Designing a minibinder against an LprI-like protein

The surface this binder covers is built from helices and their adjoining loops. It offers methionines, leucines and tyrosines, glycine-rich turns, and several acidic side chains. It belongs to the lysozyme inhibitor LprI-like N-terminal domain-containing protein.

Target sequence: MSLPRSLLLLTALILPALPVQAKEPQYSVTYDRCMDTSGGVTVEMLDCNAAELKRHDARLNAQYKAALAAHGETQQALLREAQRQWIKYRDANCSFYAQLTGGTMDRLNSSSCVLEATARRADELEGLAGM

Starting 81-residue minibinder: MRRRRKQRGWPRGLRGFWEIIVDGEHIIVAIYQHLNKIYLFFYLSDGTEFTVVLTFKSEEEADRAAELLEDFFEVLEELSQ

In silico complex, binder last:
């Protein structure tokens, strides 16, 4: 019995690595209504972002406390440091948009950046709290 | 800053912005979308700013219109240089 010396063409089925995207944080129905009624007025849109940010900042603080409570001293120390650095990072990163165009849209973009980062971090901390 | 297509990590709703030159004047146009509405922000060289709001029957229709507007302003930016 002999197998022909077949060239074992390693047909590596290379599945394309689809980029895995972080799910966008959910905003409230109140935010959607606020934006819908803003009429495109930048001050009104900024107020919508500020109100939603208060909601997610409250979520973030609650989930941060829950995450600390769910873990021992080693993880607590790491999380406290990570949170300090995250705040610095968020503020620096979102400042990029504050002077991007020179128009009032810069304020809207910067505030939207802070809002989304805060809501996303609250989701991350919720995950840590459930570990 | 040149025209920017929406990319991952941009502020929510920002579809892009472009600098268009008309008779030597620089105009910045930005497209912002929320649900079924498109906001066109214009920033003129003299400091004047104004917004045009386009309202569509659905978010899908707004998204399609925004894509066409993005292509239009991309071409305008290129041609105006």
């Amino acid at each position: 019995m002999s197998l022909p010396r077949s060239l074992l063409l390693l047909t590596a089925l290379i599945l394309p690595a689809l980029p895995v995207q972080a799910k966008e944080p959910q905003y409230s129905v109140t935010y959607d209504r606020c934006m819908d009624t803003s009429g495109g007025v930048t001050v009104e849109m900024l107020d919508c972002n500020a109100a939603e940010l208060k909601r997610h900042d409250a979520r973030l603080n609650a989930q941060y406390k829950a995450a600390l409570a769910a873990h021992g001293e080693t993880q607590q120390a790491l999380l406290r440091e990570a949170q300090r650095q995250w705040i610095k990072y968020r503020d620096a990163n979102c400042s990029f948009y504050a002077q991007l165009t020179g128009g009032t849209m810069d304020r809207l973009n910067s505030s939207s950046c802070v809002l989304e980062a805060t809501a996303r971090r609250a989701d991350e901390l919720e995950g840590l709290a459930g570990m | 800053m040149r025209r920017r297509r929406k990319q991952r990590g941009w502020p929510r709703g920002l579809r892009g912005f472009w600098e268009i030159i008309v008779d030597g004047e620089h105009i910045i146009v930005a497209i912002y979308q929320h649900l079924n509405k498109i906001y066109l922000f214009f920033y003129l060289s003299d400091g004047t700013e104004f917004t045009v709001v386009l309202t569509f029957k659905s978010e899908e229709e707004a998204d399609r219109a925004a894509e066409l507007l993005e292509d239009f302003f991309e071409v305008l930016e290129e041609l105006s240089q």

All structures and binding changes here are computed predictions, not laboratory measurements. Each mutant is made from, and compared with, the best design so far, which we call the reference.

Q: Is the Phe41→Met mutant predicted to bind worse than the starting design?

A: No, better, and it becomes the reference. On the binder's third strand, phenylalanine lies against target Met45, Met105 and Leu108, whereas methionine meets target Thr42 and Met45. Binder Phe17 also reaches target Met105, and binder Tyr32 gains a hydrogen bond to target Asn109. A flexible side chain may help these particular neighbours settle.

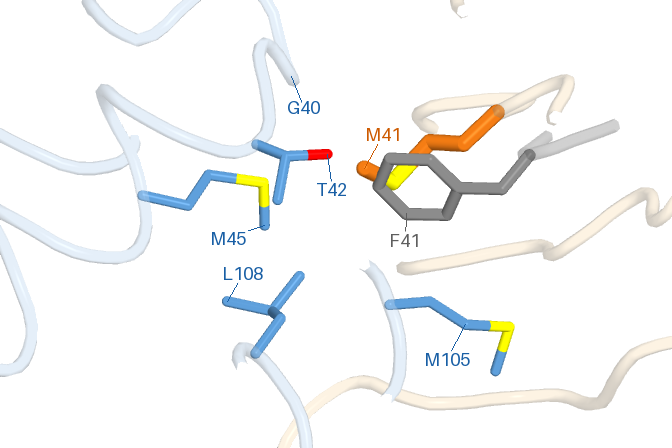
Phe41→Met, with the old side chain in gray, the new one in orange, and target residues including Thr42, Met45, Met105 and Leu108 in blue. Only one of the repeated predictions is pictured each time, with dashes for its possible hydrogen bonds; some don't hold up in repeat predictions, and the text doesn't count them.

Q: Do Asp23→Asn, Tyr32→Met, Met41→Phe and Val53→Ala together raise predicted affinity?

A: No, they lower it. On the second strand, Met32 keeps target Leu108 but loses the tyrosine's contacts with target Met45 and Asn109. Binder Phe41 gives up target Thr42, Ala53 hardly reaches target Gly39, and loop position 23 makes no lasting contact either way. Thinner packing is a plausible cause, though no single substitution can be blamed.

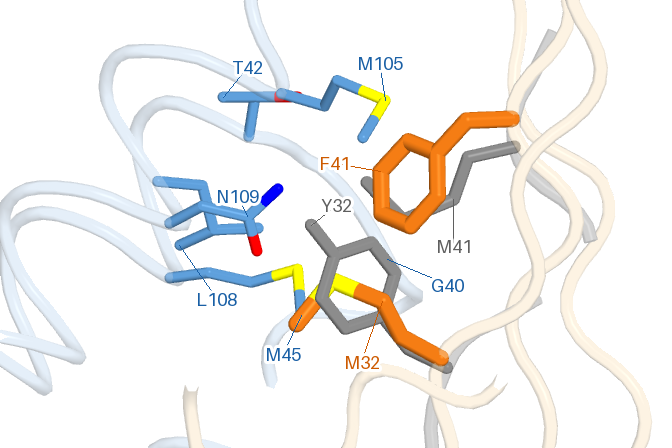
Met41→Phe and Tyr32→Met beside target Thr42, Met45, Leu108 and Asn109.

Q: Is modelled complex formation favoured or disfavoured by Trp10→Ala with Ala30→Gly?

A: Disfavoured. Binder loop position 10 only grazes target Tyr97 with either side chain. On the second strand, glycine lacks the methyl group that rests on target Met105, and binder Phe17 loses that methionine too. This pair alone cannot tell us which substitution matters.

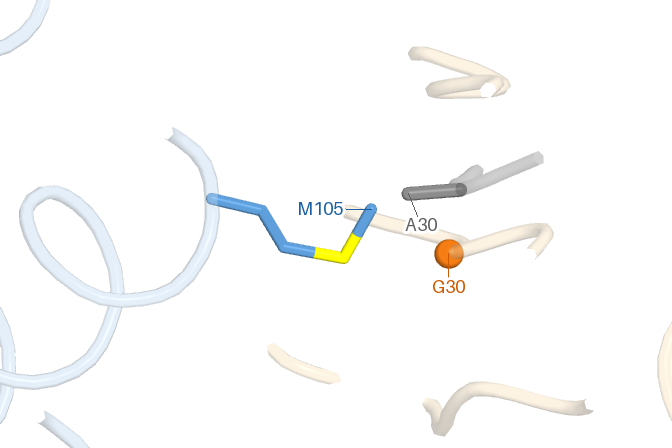
Ala30→Gly beside target Met105.

Q: Should we expect the Tyr32→Phe mutant to bind worse than the reference?

A: Yes, the prediction is worse. Removing the hydroxyl removes the hydrogen bond to target Asn109, and the ring trades target Leu108 for Met35 while keeping Met45. Binder Arg12 also loses its salt bridge to target Glu116. In this setting, the new packing apparently does not repay those losses.

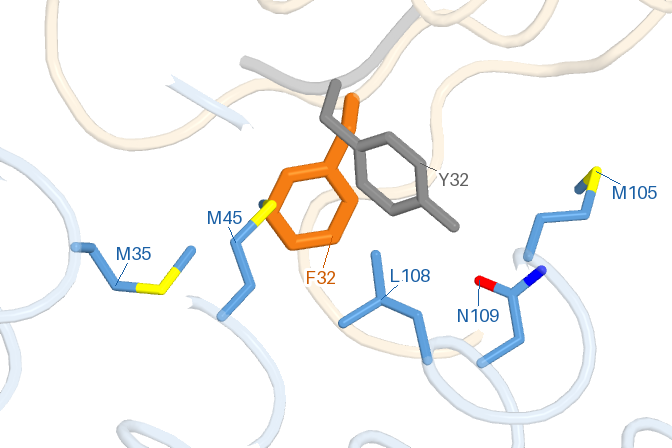
Tyr32→Phe among target Met35, Met45, Leu108 and Asn109.

Q: Is Leu14→Met predicted to be a gain-of-affinity substitution?

A: No, it reduces computed affinity. In the binder's loop, methionine settles against target Asn109, which leucine only brushes. However, binder Ala30 loses target Met105 and binder Met41 loses target Thr42, so the local gain seems to cost fit elsewhere.

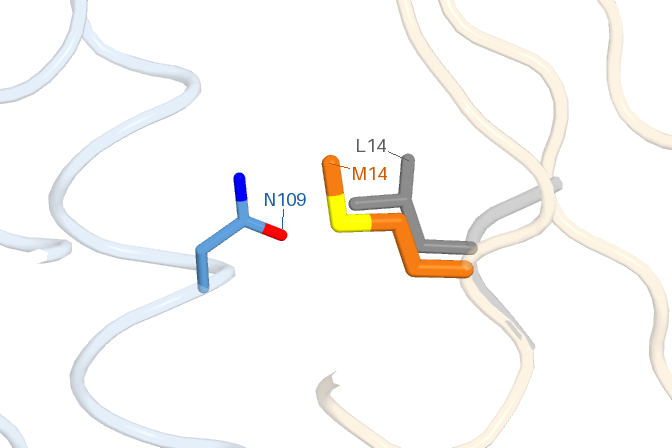
Leu14→Met beside target Asn109.

Q: Does pairing Lys6→Arg with Leu14→Met favour or disfavour the predicted complex?

A: It disfavours it. From the binder's first helix, Arg6 forms a salt bridge to target Glu24, where lysine has no stable partner. But binder Arg12 loses its own bridge to that glutamate, and Met14 only skims target Leu100 and Asn109. Exchanging one bridge for another probably adds little.

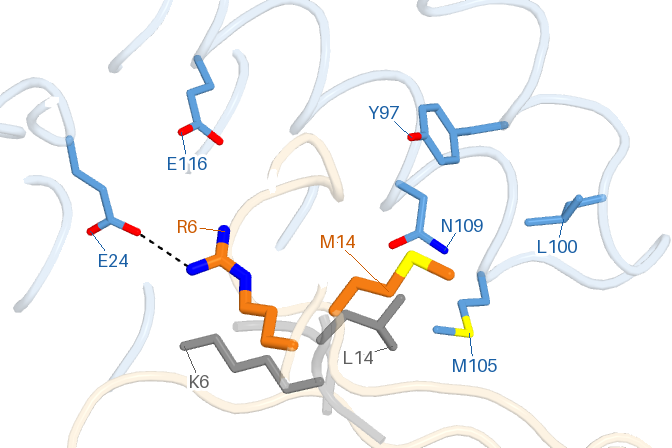
Leu14→Met and Lys6→Arg with target Glu24, Leu100 and Asn109.

Q: Is a mutant carrying Arg12→Tyr, His34→Asn, Lys37→His and Thr51→Arg predicted to bind worse than the reference?

A: Yes, far worse. In the loop, Tyr12 lies against target Tyr27 and Tyr31 but forfeits arginine's salt bridges to target Glu24 and Glu116 and its hydrogen bond to the Pro25 backbone. On the strands, Asn34 keeps only target Met35, His37 replaces the salt bridge to target Asp36 with a hydrogen bond, and Arg51 shifts a backbone bond from target Gly40 to Gly39. Losing several charge pairs on an acidic surface likely contributes.

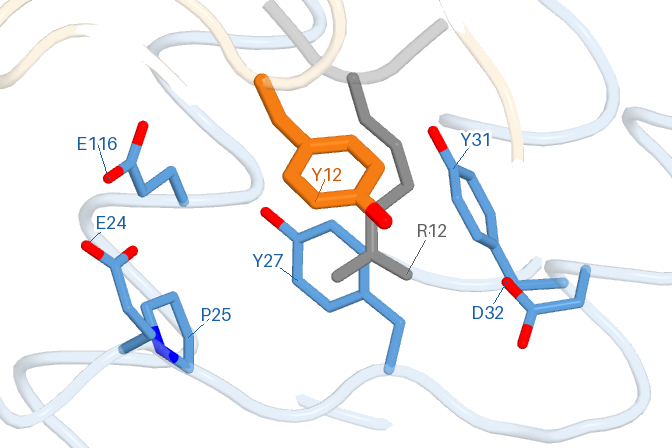
Arg12→Tyr among target Glu24, Pro25, Tyr27, Tyr31 and Glu116.

Q: Does Trp10→Ala by itself bring a gain in modelled affinity?

A: No, a loss. Both residues make only glancing contact with target Tyr97, although binder Ala30 slips off target Met105. The contacts do not really explain this result, but it shows that the earlier pair's decline need not come from Ala30→Gly.

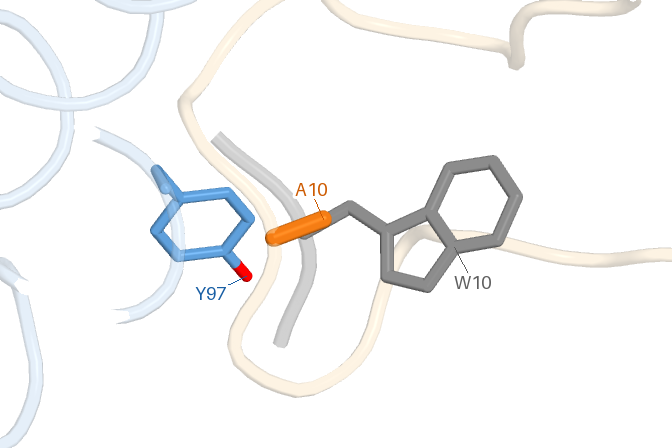
Trp10→Ala beside target Tyr97.

Q: Is predicted complex formation favoured or disfavoured by Lys6→Arg, Leu14→Met, Glu19→Arg and Tyr32→Phe together?

A: Favoured, and all four enter the reference. Arg6 pairs with target Glu24, Met14 lies against target Tyr97 and Asn109, and Phe32 holds target Met45 and Leu108 despite losing the hydrogen bond. Binder Pro11 moves from target Asn109 onto Ser112 and Cys113.

Notice that three of these substitutions fare worse in earlier mutants. The newcomer, Arg19 on the first strand, has no persistent target contact. Its positive charge may suit the acidic target, or the four may fit only in combination; nothing here isolates its effect.

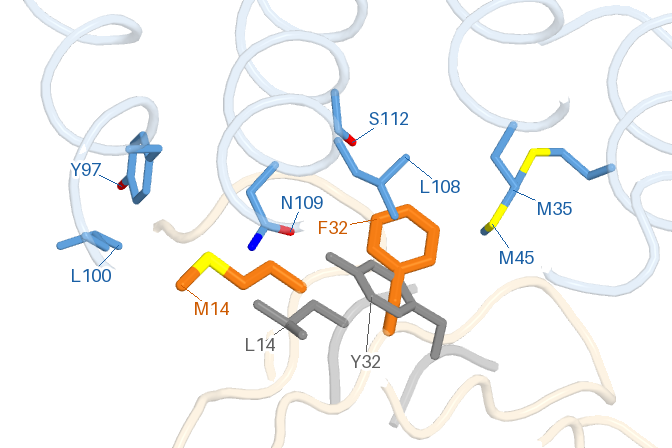
Tyr32→Phe and Leu14→Met with target Met45, Tyr97, Leu108 and Asn109.

Q: Do Trp10→Leu, Pro11→Phe, Arg12→Ala and Glu49→Trp make predicted binding worse?

A: Yes, by a wide margin. Leu10 stays peripheral, and Phe11 trades target Ser112 for Glu116. Ala12 still finds packing but cannot make arginine's bonds to target Glu24 and Pro25. On the fourth strand, Trp49 touches target Val41 and abandons glutamate's hydrogen bonds to the backbone and side chain of target Thr104. The new packing appears a poor replacement for these polar links.

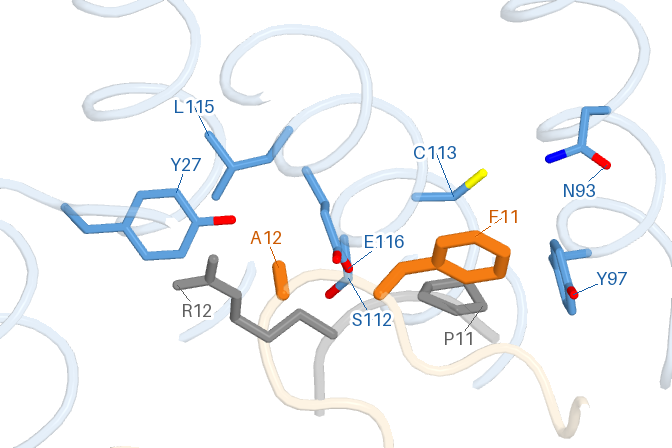
Arg12→Ala and Pro11→Phe with target Tyr27, Tyr97, Ser112, Cys113 and Glu116.

Q: Is there a computed affinity gain from Trp10→Arg, His26→Glu, Met41→Phe and Tyr43→Arg?

A: No, it is about unchanged, and the reference stays. Binder positions 10 and 26 contribute little or no contact before or after. Met41 by now rests on target Met105 and Leu108, and phenylalanine keeps both while adding Met45. Also on the third strand, Arg43 keeps target Gly102 and Gly103 but loses Thr101. Methionine's earlier advantage may therefore depend on its surroundings.

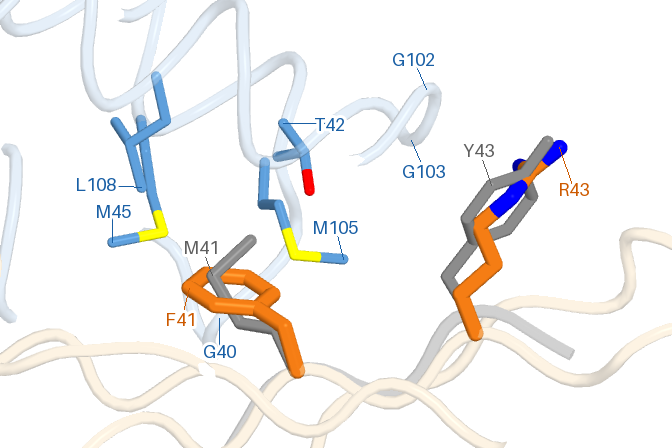
Met41→Phe and Tyr43→Arg with target Met45, Gly102, Gly103, Met105 and Leu108.

Q: Do Ala30→Gly and Tyr43→Lys favour or disfavour the modelled complex?

A: They favour it, and both join the reference. Gly30 scarcely meets target Met105, while Lys43 lies along target Gly102 and Gly103 without tyrosine's contact to Thr101. Binder Thr51 also loses a hydrogen bond to target Gly40. With contacts only lost, they do not account for the gain. Added positive charge might help, but neither substitution is tested alone.

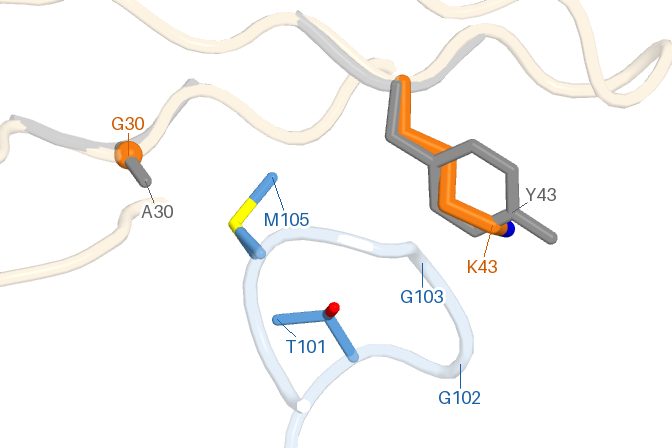
Tyr43→Lys and Ala30→Gly with target Thr101, Gly102, Gly103 and Met105.

Q: Is the mutant with Pro11→Tyr and Lys37→Ala expected to bind worse than the reference?

A: Yes, much worse. Tyr11 gains a hydrogen bond to target Asn93 but leaves Ser112, and the backbone of binder Arg12 loses its bond to that serine. Ala37 gives up both packing and the salt bridge with target Asp36. A loop without proline's rigidity, the missing charge pair, or both could be responsible.

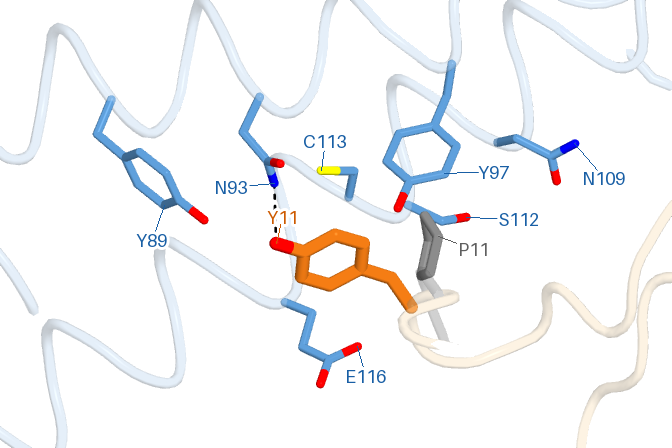
Pro11→Tyr among target Asn93, Tyr97, Ser112, Cys113 and Glu116.

Q: Do Trp10→Ile, Phe17→Trp, Phe32→Tyr and Glu49→Tyr improve predicted affinity?

A: No, it falls sharply. Ile10 remains marginal, Trp17 on the first strand keeps target Leu100 and Thr101, and Tyr32 gains a hydrogen bond to target Ser112 as binder Arg12 loses one. Tyr49 touches target Thr104 but no longer hydrogen bonds to it. That loss again accompanies a large decline, which is suggestive but not proof.

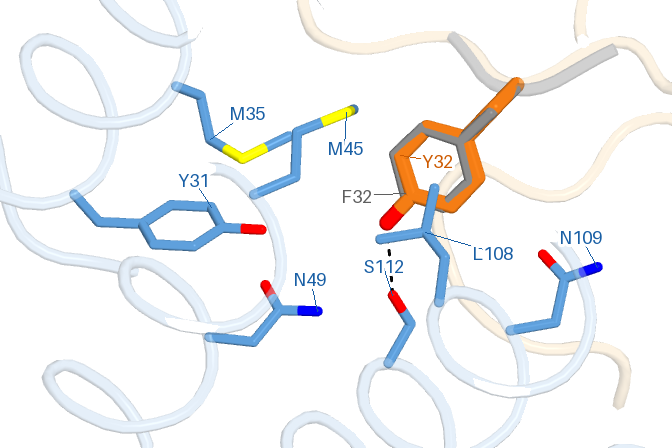
Phe32→Tyr among target Met45, Leu108 and Ser112.

Q: Is computed complex formation favoured or disfavoured by Arg12→Leu with Phe17→Met?

A: Disfavoured. Leu12 spreads over target Glu24, Pro25, Tyr27 and Glu116, and Met17 adds target Met105. Yet position 12 loses its hydrogen bonds to target Pro25 and Ser112, and binder Met14 leaves target Tyr97. Arginine's charge and directed bonds may be worth more here than a broader greasy contact.

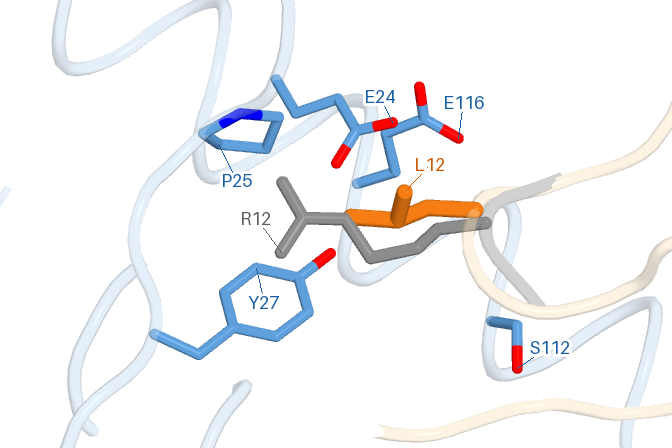
Arg12→Leu among target Glu24, Pro25, Tyr27, Ser112 and Glu116.

Q: Is predicted binding worse with Pro11→Ser and Phe17→Tyr?

A: Yes, far worse. Tyr17 keeps target Leu100 and Thr101, but Ser11 loses proline's whole seat on target Tyr97, Ser112 and Cys113. Binder Arg12 and Phe32 also let go of target Ser112, and Met14 of target Tyr97. Proline probably organises this loop, since a large and a small replacement both accompany steep declines, though neither comes alone.

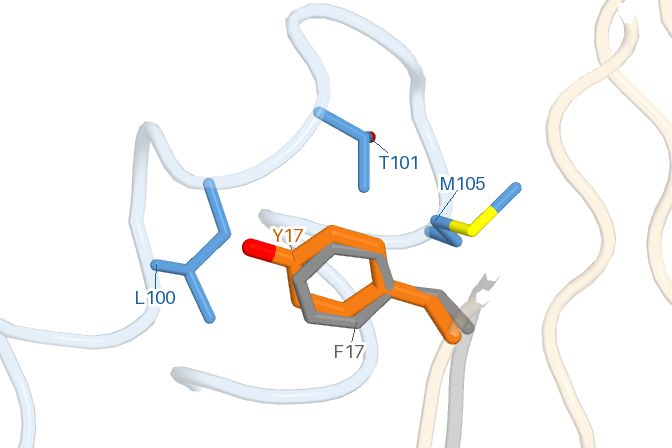
Phe17→Tyr beside target Leu100, Thr101 and Met105.

Q: Are Met14→Thr and Glu49→Gln predicted to be a gain-of-affinity pair?

A: No, modelled affinity drops. Thr14 hydrogen bonds to target Asn109 but no longer reaches Tyr97. Gln49 preserves the hydrogen bonds to target Thr104 while packing less against it. The decline is milder than in the mutants with an aromatic at binder position 49, which is consistent with those bonds mattering.

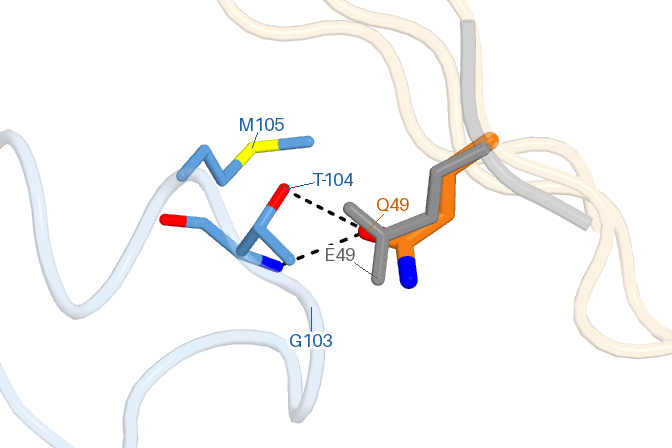
Glu49→Gln beside target Gly103, Thr104 and Met105.

Q: Is the predicted complex favoured or disfavoured by Ile28→Leu?

A: Neither, so the reference keeps isoleucine. Both isomers reach from the second strand to target Thr101 and Met105. Binder Arg19 and Lys43 gain hydrogen bonds to the target backbone, while Lys43 loses its packing. The site seems to accept either shape.

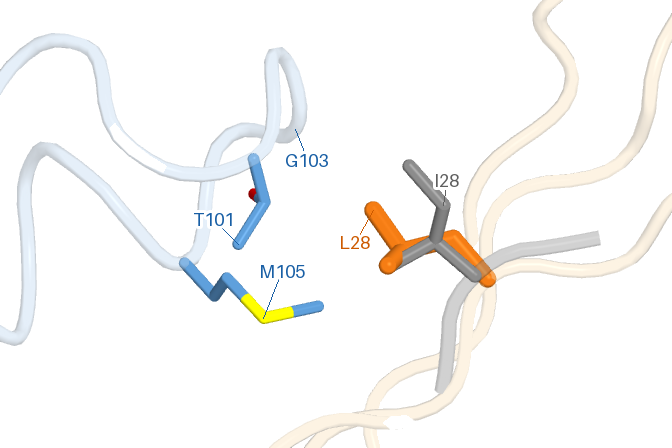
Ile28→Leu beside target Thr101, Gly103 and Met105.

The best design overall carries Lys6→Arg, Leu14→Met, Glu19→Arg, Ala30→Gly, Tyr32→Phe, Phe41→Met and Tyr43→Lys. It is predicted to bind far better than the starting design, and its interface is modelled with confidence.

Final sequence: MRRRRRQRGWPRGMRGFWRIIVDGEHIIVGIFQHLNKIYLMFKLSDGTEFTVVLTFKSEEEADRAAELLEDFFEVLEELSQ

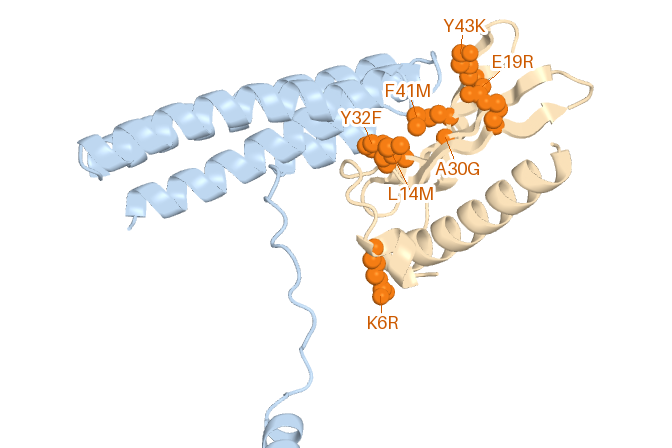
The whole final complex, with the target in pale blue, the binder in pale orange, and side chains that differ from the start as orange spheres.

So what does this target want? At the centre, the predictions favour hydrophobic side chains on the binder's strands: Phe32 against target Met45 and Leu108, Met41 against target Met105 and Leu108, Phe17 against target Leu100 and Thr101, and isoleucine or leucine at 28 against target Thr101 and Met105. In the binder's loop, they favour Pro11 on target Tyr97, Ser112 and Cys113, with Arg12 bonded to target Pro25, Ser112 and Glu116.

Around that centre, they favour polar partners: binder His34 at target Asp32, Lys37 at target Asp36, and Glu49 at target Thr104. Binder Tyr39 bonds to the backbone of target Met35 but is never varied. Binder Arg6, Met14, Arg19 and Phe32 are supported as a group, and Gly30 and Lys43 as a pair, so they are best carried over together.

The predictions disfavour alanine at binder position 10 and, on the evidence of combined substitutions, replacing Pro11, removing the positive charge at 12 or 37, or putting an aromatic at 49. Extra packing bought at the cost of these anchors repeatedly goes with weaker predicted binding.